# Mutating a minibinder against a Bacillales SGNH esterase domain

The surface this minibinder covers is a patchwork of helices and loops, where leucine and aromatic side chains lie among charged ones. It belongs to an SGNH hydrolase-type esterase domain-containing protein from Bacillales, and the 63-residue binder meets it with its second and third helices.

Target sequence: MKRKYKIACLGDSMTAFWGTEMPELKASLESKFPEQPFELFNYGVSGTRAEYGIYRVSHDFPSPSGTGIQKCLSSVSPDLVVVESFAYNHRLDGKHRIENYHQVLRQLLDEIKATTPAQVVFLITIPPEKENFLDHIPTYQNVAKDLRQEWAAYSEMYLQAAVQFAENENVPYINVFELVREKVSSGVPIRWFIDQNDHIHPSRYAYELIAEEITEAIIRYDFIK

Starting binder: MLREFVRKTFEEFRKRIGGSPIPPEYLNELRIEVYNRIAEEGLDFDRDELEEIMFEVEKEFLK

Predicted complex (target, then binder):
Amino acid sequence: MKRKYKIACLGDSMTAFWGTEMPELKASLESKFPEQPFELFNYGVSGTRAEYGIYRVSHDFPSPSGTGIQKCLSSVSPDLVVVESFAYNHRLDGKHRIENYHQVLRQLLDEIKATTPAQVVFLITIPPEKENFLDHIPTYQNVAKDLRQEWAAYSEMYLQAAVQFAENENVPYINVFELVREKVSSGVPIRWFIDQNDHIHPSRYAYELIAEEITEAIIRYDFIK
Amino acid sequence: MLREFVRKTFEEFRKRIGGSPIPPEYLNELRIEVYNRIAEEGLDFDRDELEEIMFEVEKEFLK
């Protein structure tokens, strides 16, 4: 009798846009662990900061699909929580608030540990493409191109800060940010990793890569006993 | 003055969502609205100064 291994993915739109079923993750896990059933929960909420991530660990919240209430993350009794950095949603904090960002991340990890026995892995997502960041999105209709490009640079700065946080705190982590940067420096076009309709979110190709990296992290950190 | 502009924008937003403390999930939308309104009004601003002002003012509107 095999119990389902429960994985909850917590984050902002970088997690939410994966979709409820997270099919790339399901496929990757089933391929690597064919005798282990999984149950996957998407706890992404678009446009939100790490502070709201803390709230959603222990408080029910409005479903992002608009169909009622989603139960708090701790209520599903996850075995693993994949915590995405929220870095993109901290970009507007500017260059002087990295310490505040780290403090919020610490509070988030502490809340997960206080309310669940789950293992935790930190996920630092894809880098931005500066040239066309947020191009043609109505929400940003009055934001000048050079300001949007500066916002991409701040997103990258917060992604780097997320890596530093994970290393300083000795937290298990998955550095997709650097992995993609290495691939791009080797000649892979960055547009392969970024949704070409909104110029910010992961492409399906990127979600395949992220899924493989989560699967490998489960092995690397020996999460499934 | 830029601070008063930011505060007024935040207060109008708070009224639209029912007058409660602004939940943290709205902070980025709120900051973007400030940038959009600055552009609509043709106001000059220093980016570092604006970001500091927004950070300070948003504390007034959180729980």

All structures and outcomes here are computed predictions, with no measured affinities behind them. Each variant is made from the best design so far, called the parent, and mutations always refer to the binder.

## F55W

F55W likely makes the binder much tighter than its parent. In helix 3, Phe55 rests only against target Arg97, while tryptophan also reaches target Asp93 and Asn100. The larger ring probably covers this polar patch more fully. F55W is carried forward.

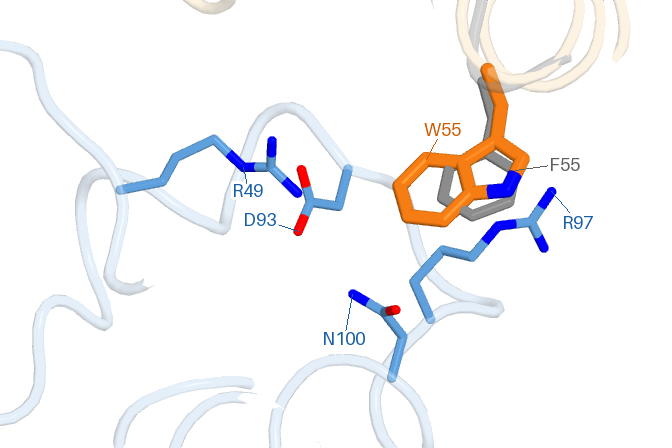
F55W, with the old side chain gray, the new one orange, and target Arg49, Asp93, Arg97 and Asn100 blue. Dashes in these pictures mark polar contacts in a single prediction; a bond that most other predictions lack is treated as absent in the text.

## E52D

Versus the parent, E52D is predicted to bind worse. Both acids form a salt bridge from helix 3 to target Arg97, so charge alone cannot explain the drop. The shorter aspartate may reach its partner less comfortably.

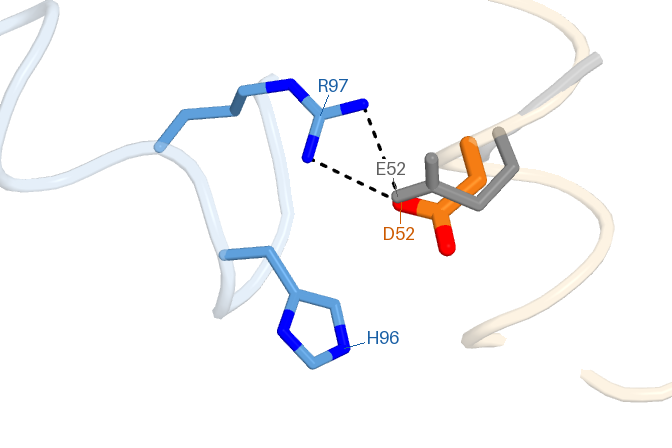
E52D beside target His96 and Arg97.

## N28E and E51D

Modelled engagement of the target wanes sharply with N28E and E51D. In helix 2, Asn28 hydrogen-bonds to the backbone and side chain of target Asn89. Glutamate trades these bonds for links to target Arg91 and Tyr140. Binder position 51, in helix 3, touches target Gly94 either way. Losing the Asn89 bonds is a plausible cause, though neither mutation is isolated.

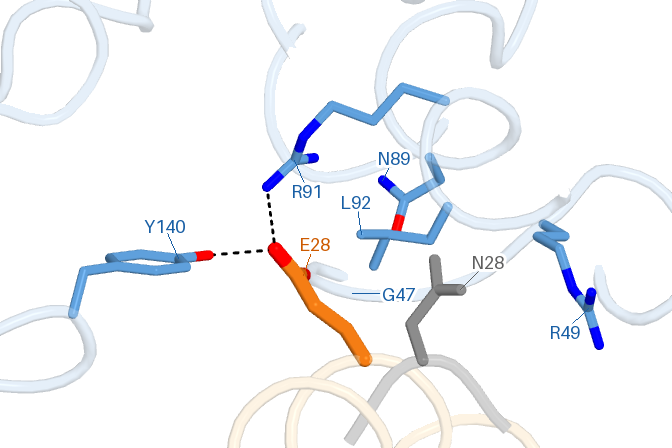
N28E among target Arg49, Asn89, Arg91, Leu92 and Tyr140.

## E25Q and E52L

The variant with E25Q and E52L will presumably bind far more weakly than the parent. Gln25, in helix 2, lies against target Tyr52 as the glutamate did, but binder Leu52 only grazes target Arg97. The missing salt bridge is the likelier culprit, although E25Q may contribute.

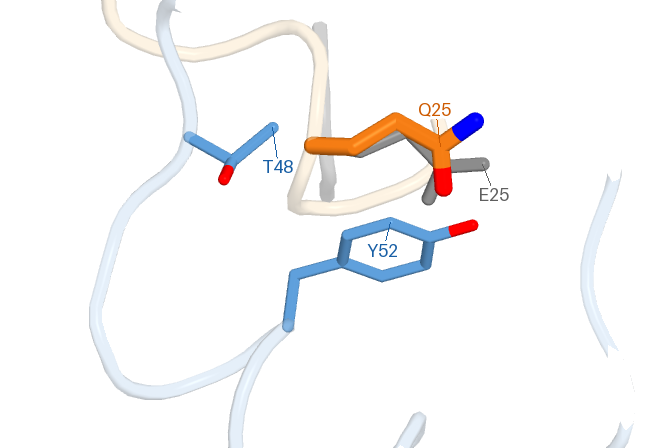
E25Q near target Thr48 and Tyr52.

## E52R

E52R likely loosens binding a great deal. The salt bridge to target Arg97 disappears, and the new arginine finds no lasting partner, as one might expect when two positive side chains face each other. The binder keeps Glu52.

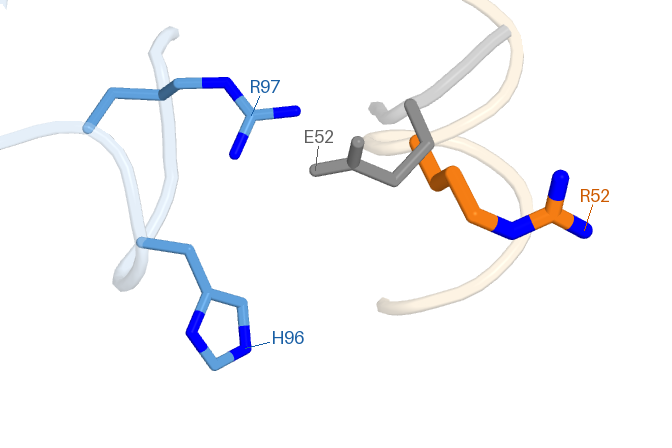
E52R with target His96 and Arg97.

## N28G

Compared with the parent, N28G is predicted to bind far worse. Glycine removes the side chain that bonds to target Asn89 and nestles against target Arg49 and Leu92, and it may also destabilize helix 2. No reliable bound arrangement emerges, so the new contacts are unknown.

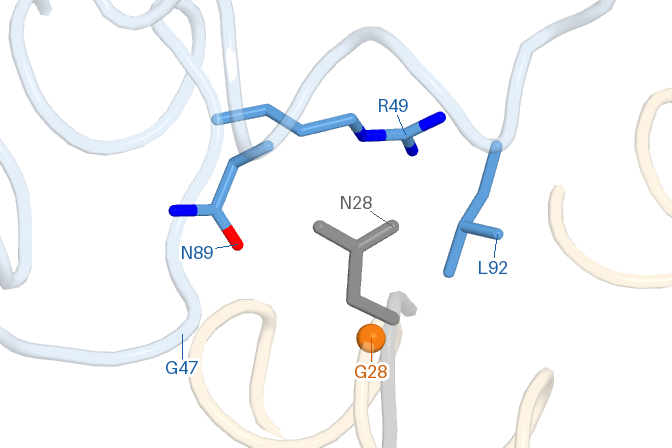
N28G with target Gly47, Arg49, Asn89 and Leu92.

## W55Y

Computed binding weakens with W55Y. Tyrosine stays against target Arg97 and hydrogen-bonds to target Asn100, but gives up tryptophan's packing against that residue and target Asp93. The hydrogen bond apparently cannot replace the broader ring.

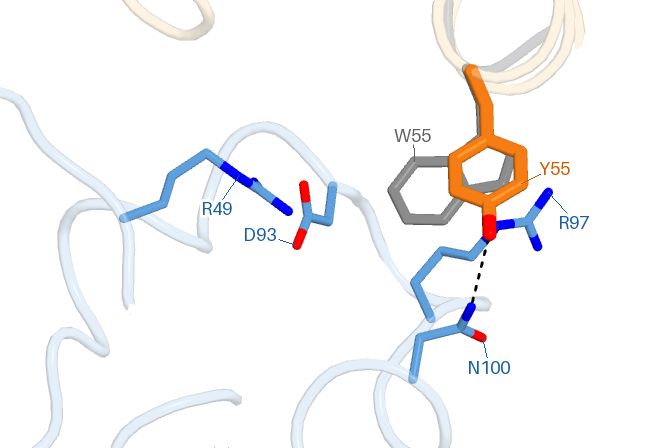
W55Y among target Arg49, Asp93, Arg97 and Asn100.

## R31K

The R31K variant is expected to bind more strongly than the parent. Lysine, in helix 2, retains the salt bridge to target Asp93 and the packing against target Leu92, while losing arginine's hydrogen bond to the Leu92 backbone. Elsewhere, binder Glu51 gains packing and a hydrogen bond with target Tyr154, so the benefit may be indirect. R31K joins F55W in the parent.

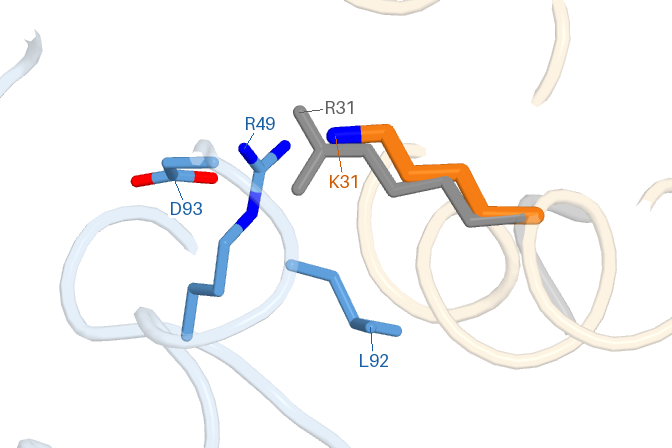
R31K beside target Arg49, Leu92 and Asp93.

## W55Y alongside Lys31

On the new parent, W55Y likely gives a much looser binder. Of tryptophan's partners, tyrosine keeps only target Arg97. Binder Asn28 also loses its bond to the backbone of target Asn89, and binder Glu58 its salt bridge to target Arg49. New contacts from binder Pro24 and Leu27 do not appear to compensate.

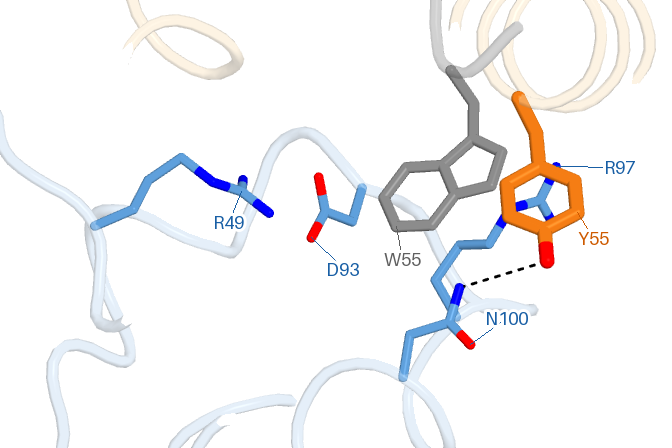
W55Y with target Arg49, Asp93, Arg97 and Asn100.

## K31A and E51N

Against the parent, K31A with E51N is predicted to bind much worse. Ala31 cannot pair with target Asp93 and scarcely reaches target Leu92. Binder Asn51 still touches target Gly94 but lets go of target Tyr154. Either loss could matter, and this variant cannot separate them.

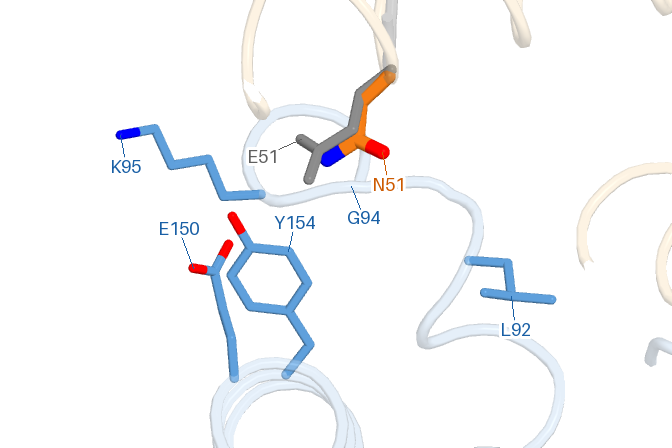
E51N near target Gly94, Glu150 and Tyr154.

## P24L and E25P

Modelled engagement intensifies with P24L and E25P. Binder Pro24 has no stable contact, whereas leucine settles against target Glu51 and Tyr52. Pro25 keeps the contact with that tyrosine, and proline is often tolerated near the start of a helix. The added nonpolar packing may explain the gain, but the credit belongs to the pair, and both are carried forward.

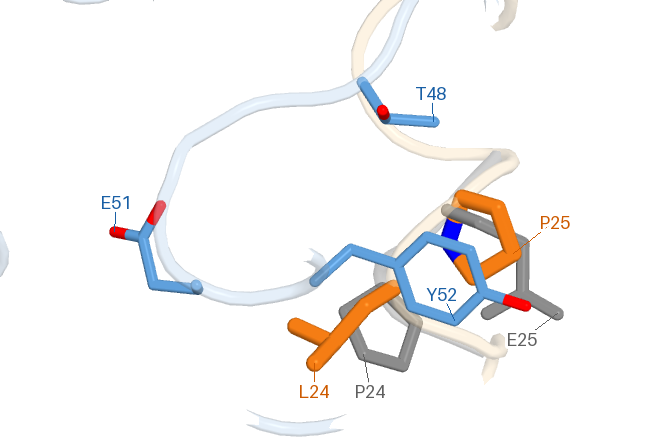
P24L and E25P beside target Thr48, Glu51 and Tyr52.

## N36S

The N36S variant will presumably bind on par with the parent. Asn36, in helix 2, hydrogen-bonds to the backbone of target Thr139 and Asn142, while serine bonds only to Asn142. A smaller polar group seems sufficient beside this loop. With no clear gain, Asn36 stays.

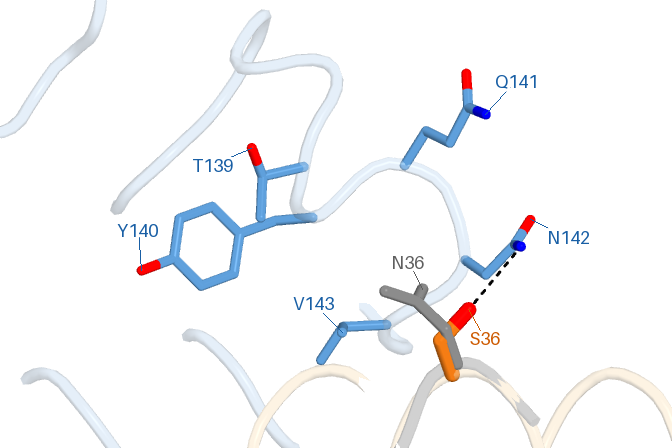
N36S alongside target residues Thr139 to Val143.

## L27E

L27E likely leaves the binder far looser than its parent. Leu27, in helix 2, only brushes target Arg49. Glutamate forms a salt bridge with that arginine but also sits near target Glu51. Repulsion and the cost of stripping water from a carboxylate may outweigh the new pairing.

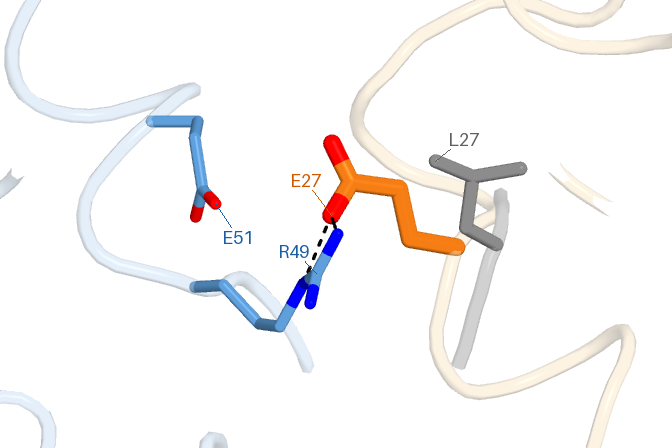
L27E near target Arg49 and Glu51.

## L27Q

Versus the parent, L27Q is computed to bind worse. Glutamine adds packing and a hydrogen bond with target Arg49, while binder Asn36 and Glu40 lose contacts with target Asn142. Since a neutral replacement also suffers, repulsion cannot be the whole story here. Leucine may help support the binder's own helix.

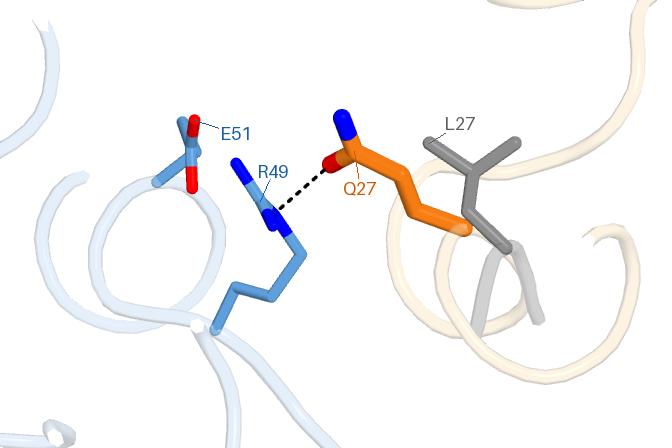
L27Q beside target Arg49 and Glu51.

## R47L

Predicted engagement holds about steady with R47L. In helix 3, Arg47 forms salt bridges with target Asp146 and Glu150 and leans on target Leu147. Leucine forfeits the bridges but lies against both Leu147 and Glu150, suggesting that packing can stand in for charge here. The parent retains Arg47.

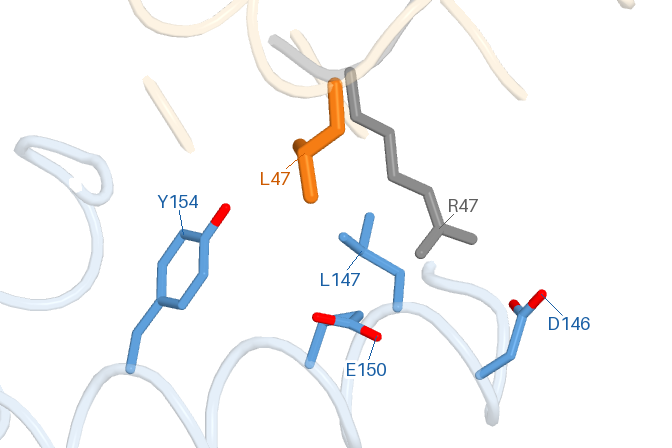
R47L among target Asp146, Leu147, Glu150 and Tyr154.

## Y26L and L27Q

The variant with Y26L and L27Q is expected to bind more weakly than the parent. Binder position 26 makes no persistent target contact with either side chain. Gln27 again bonds to target Arg49 while contacts with target Asn142 fall away, much as with L27Q alone. Neither mutation is kept.

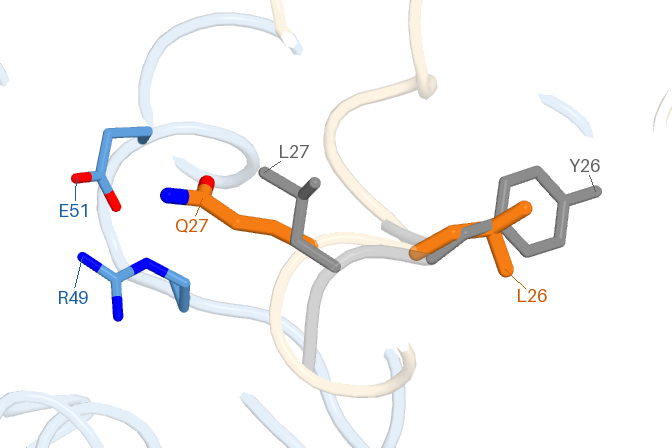
Y26L and L27Q with target Arg49 and Glu51.

## The resulting design

The best design carries P24L, E25P, R31K and F55W. It is predicted to bind far better than the starting binder, and its interface is modelled with confidence.

Final binder: MLREFVRKTFEEFRKRIGGSPIPLPYLNELKIEVYNRIAEEGLDFDRDELEEIMWEVEKEFLK

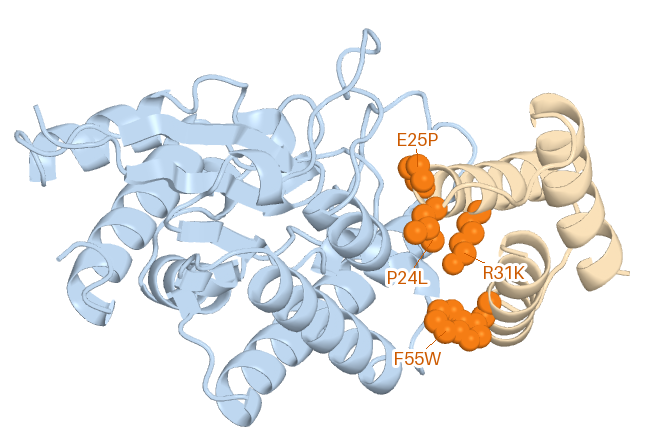
The whole final complex, with the target pale blue, the binder pale orange and the side chains that differ from the start as orange spheres.

## What this target wants from a binder

On binder helix 3, the predictions favor tryptophan at 55, spread across target Asp93, Arg97 and Asn100, and glutamate at 52, paired with that same arginine. On helix 2, they favor asparagine at 28 for its bonds to target Asn89, lysine at 31 facing target Asp93, and the Leu24 and Pro25 pair against target Tyr52. Binder Ile32 and Tyr35 supply hydrophobic packing but remain untested, while position 36 tolerates serine and position 47 leucine.

The predictions argue against a smaller ring at binder position 55, a shorter acid or reversed charge at 52, and glycine at 28. They also favor leucine at 27 over glutamate or glutamine, even though both polar residues make more contact with target Arg49.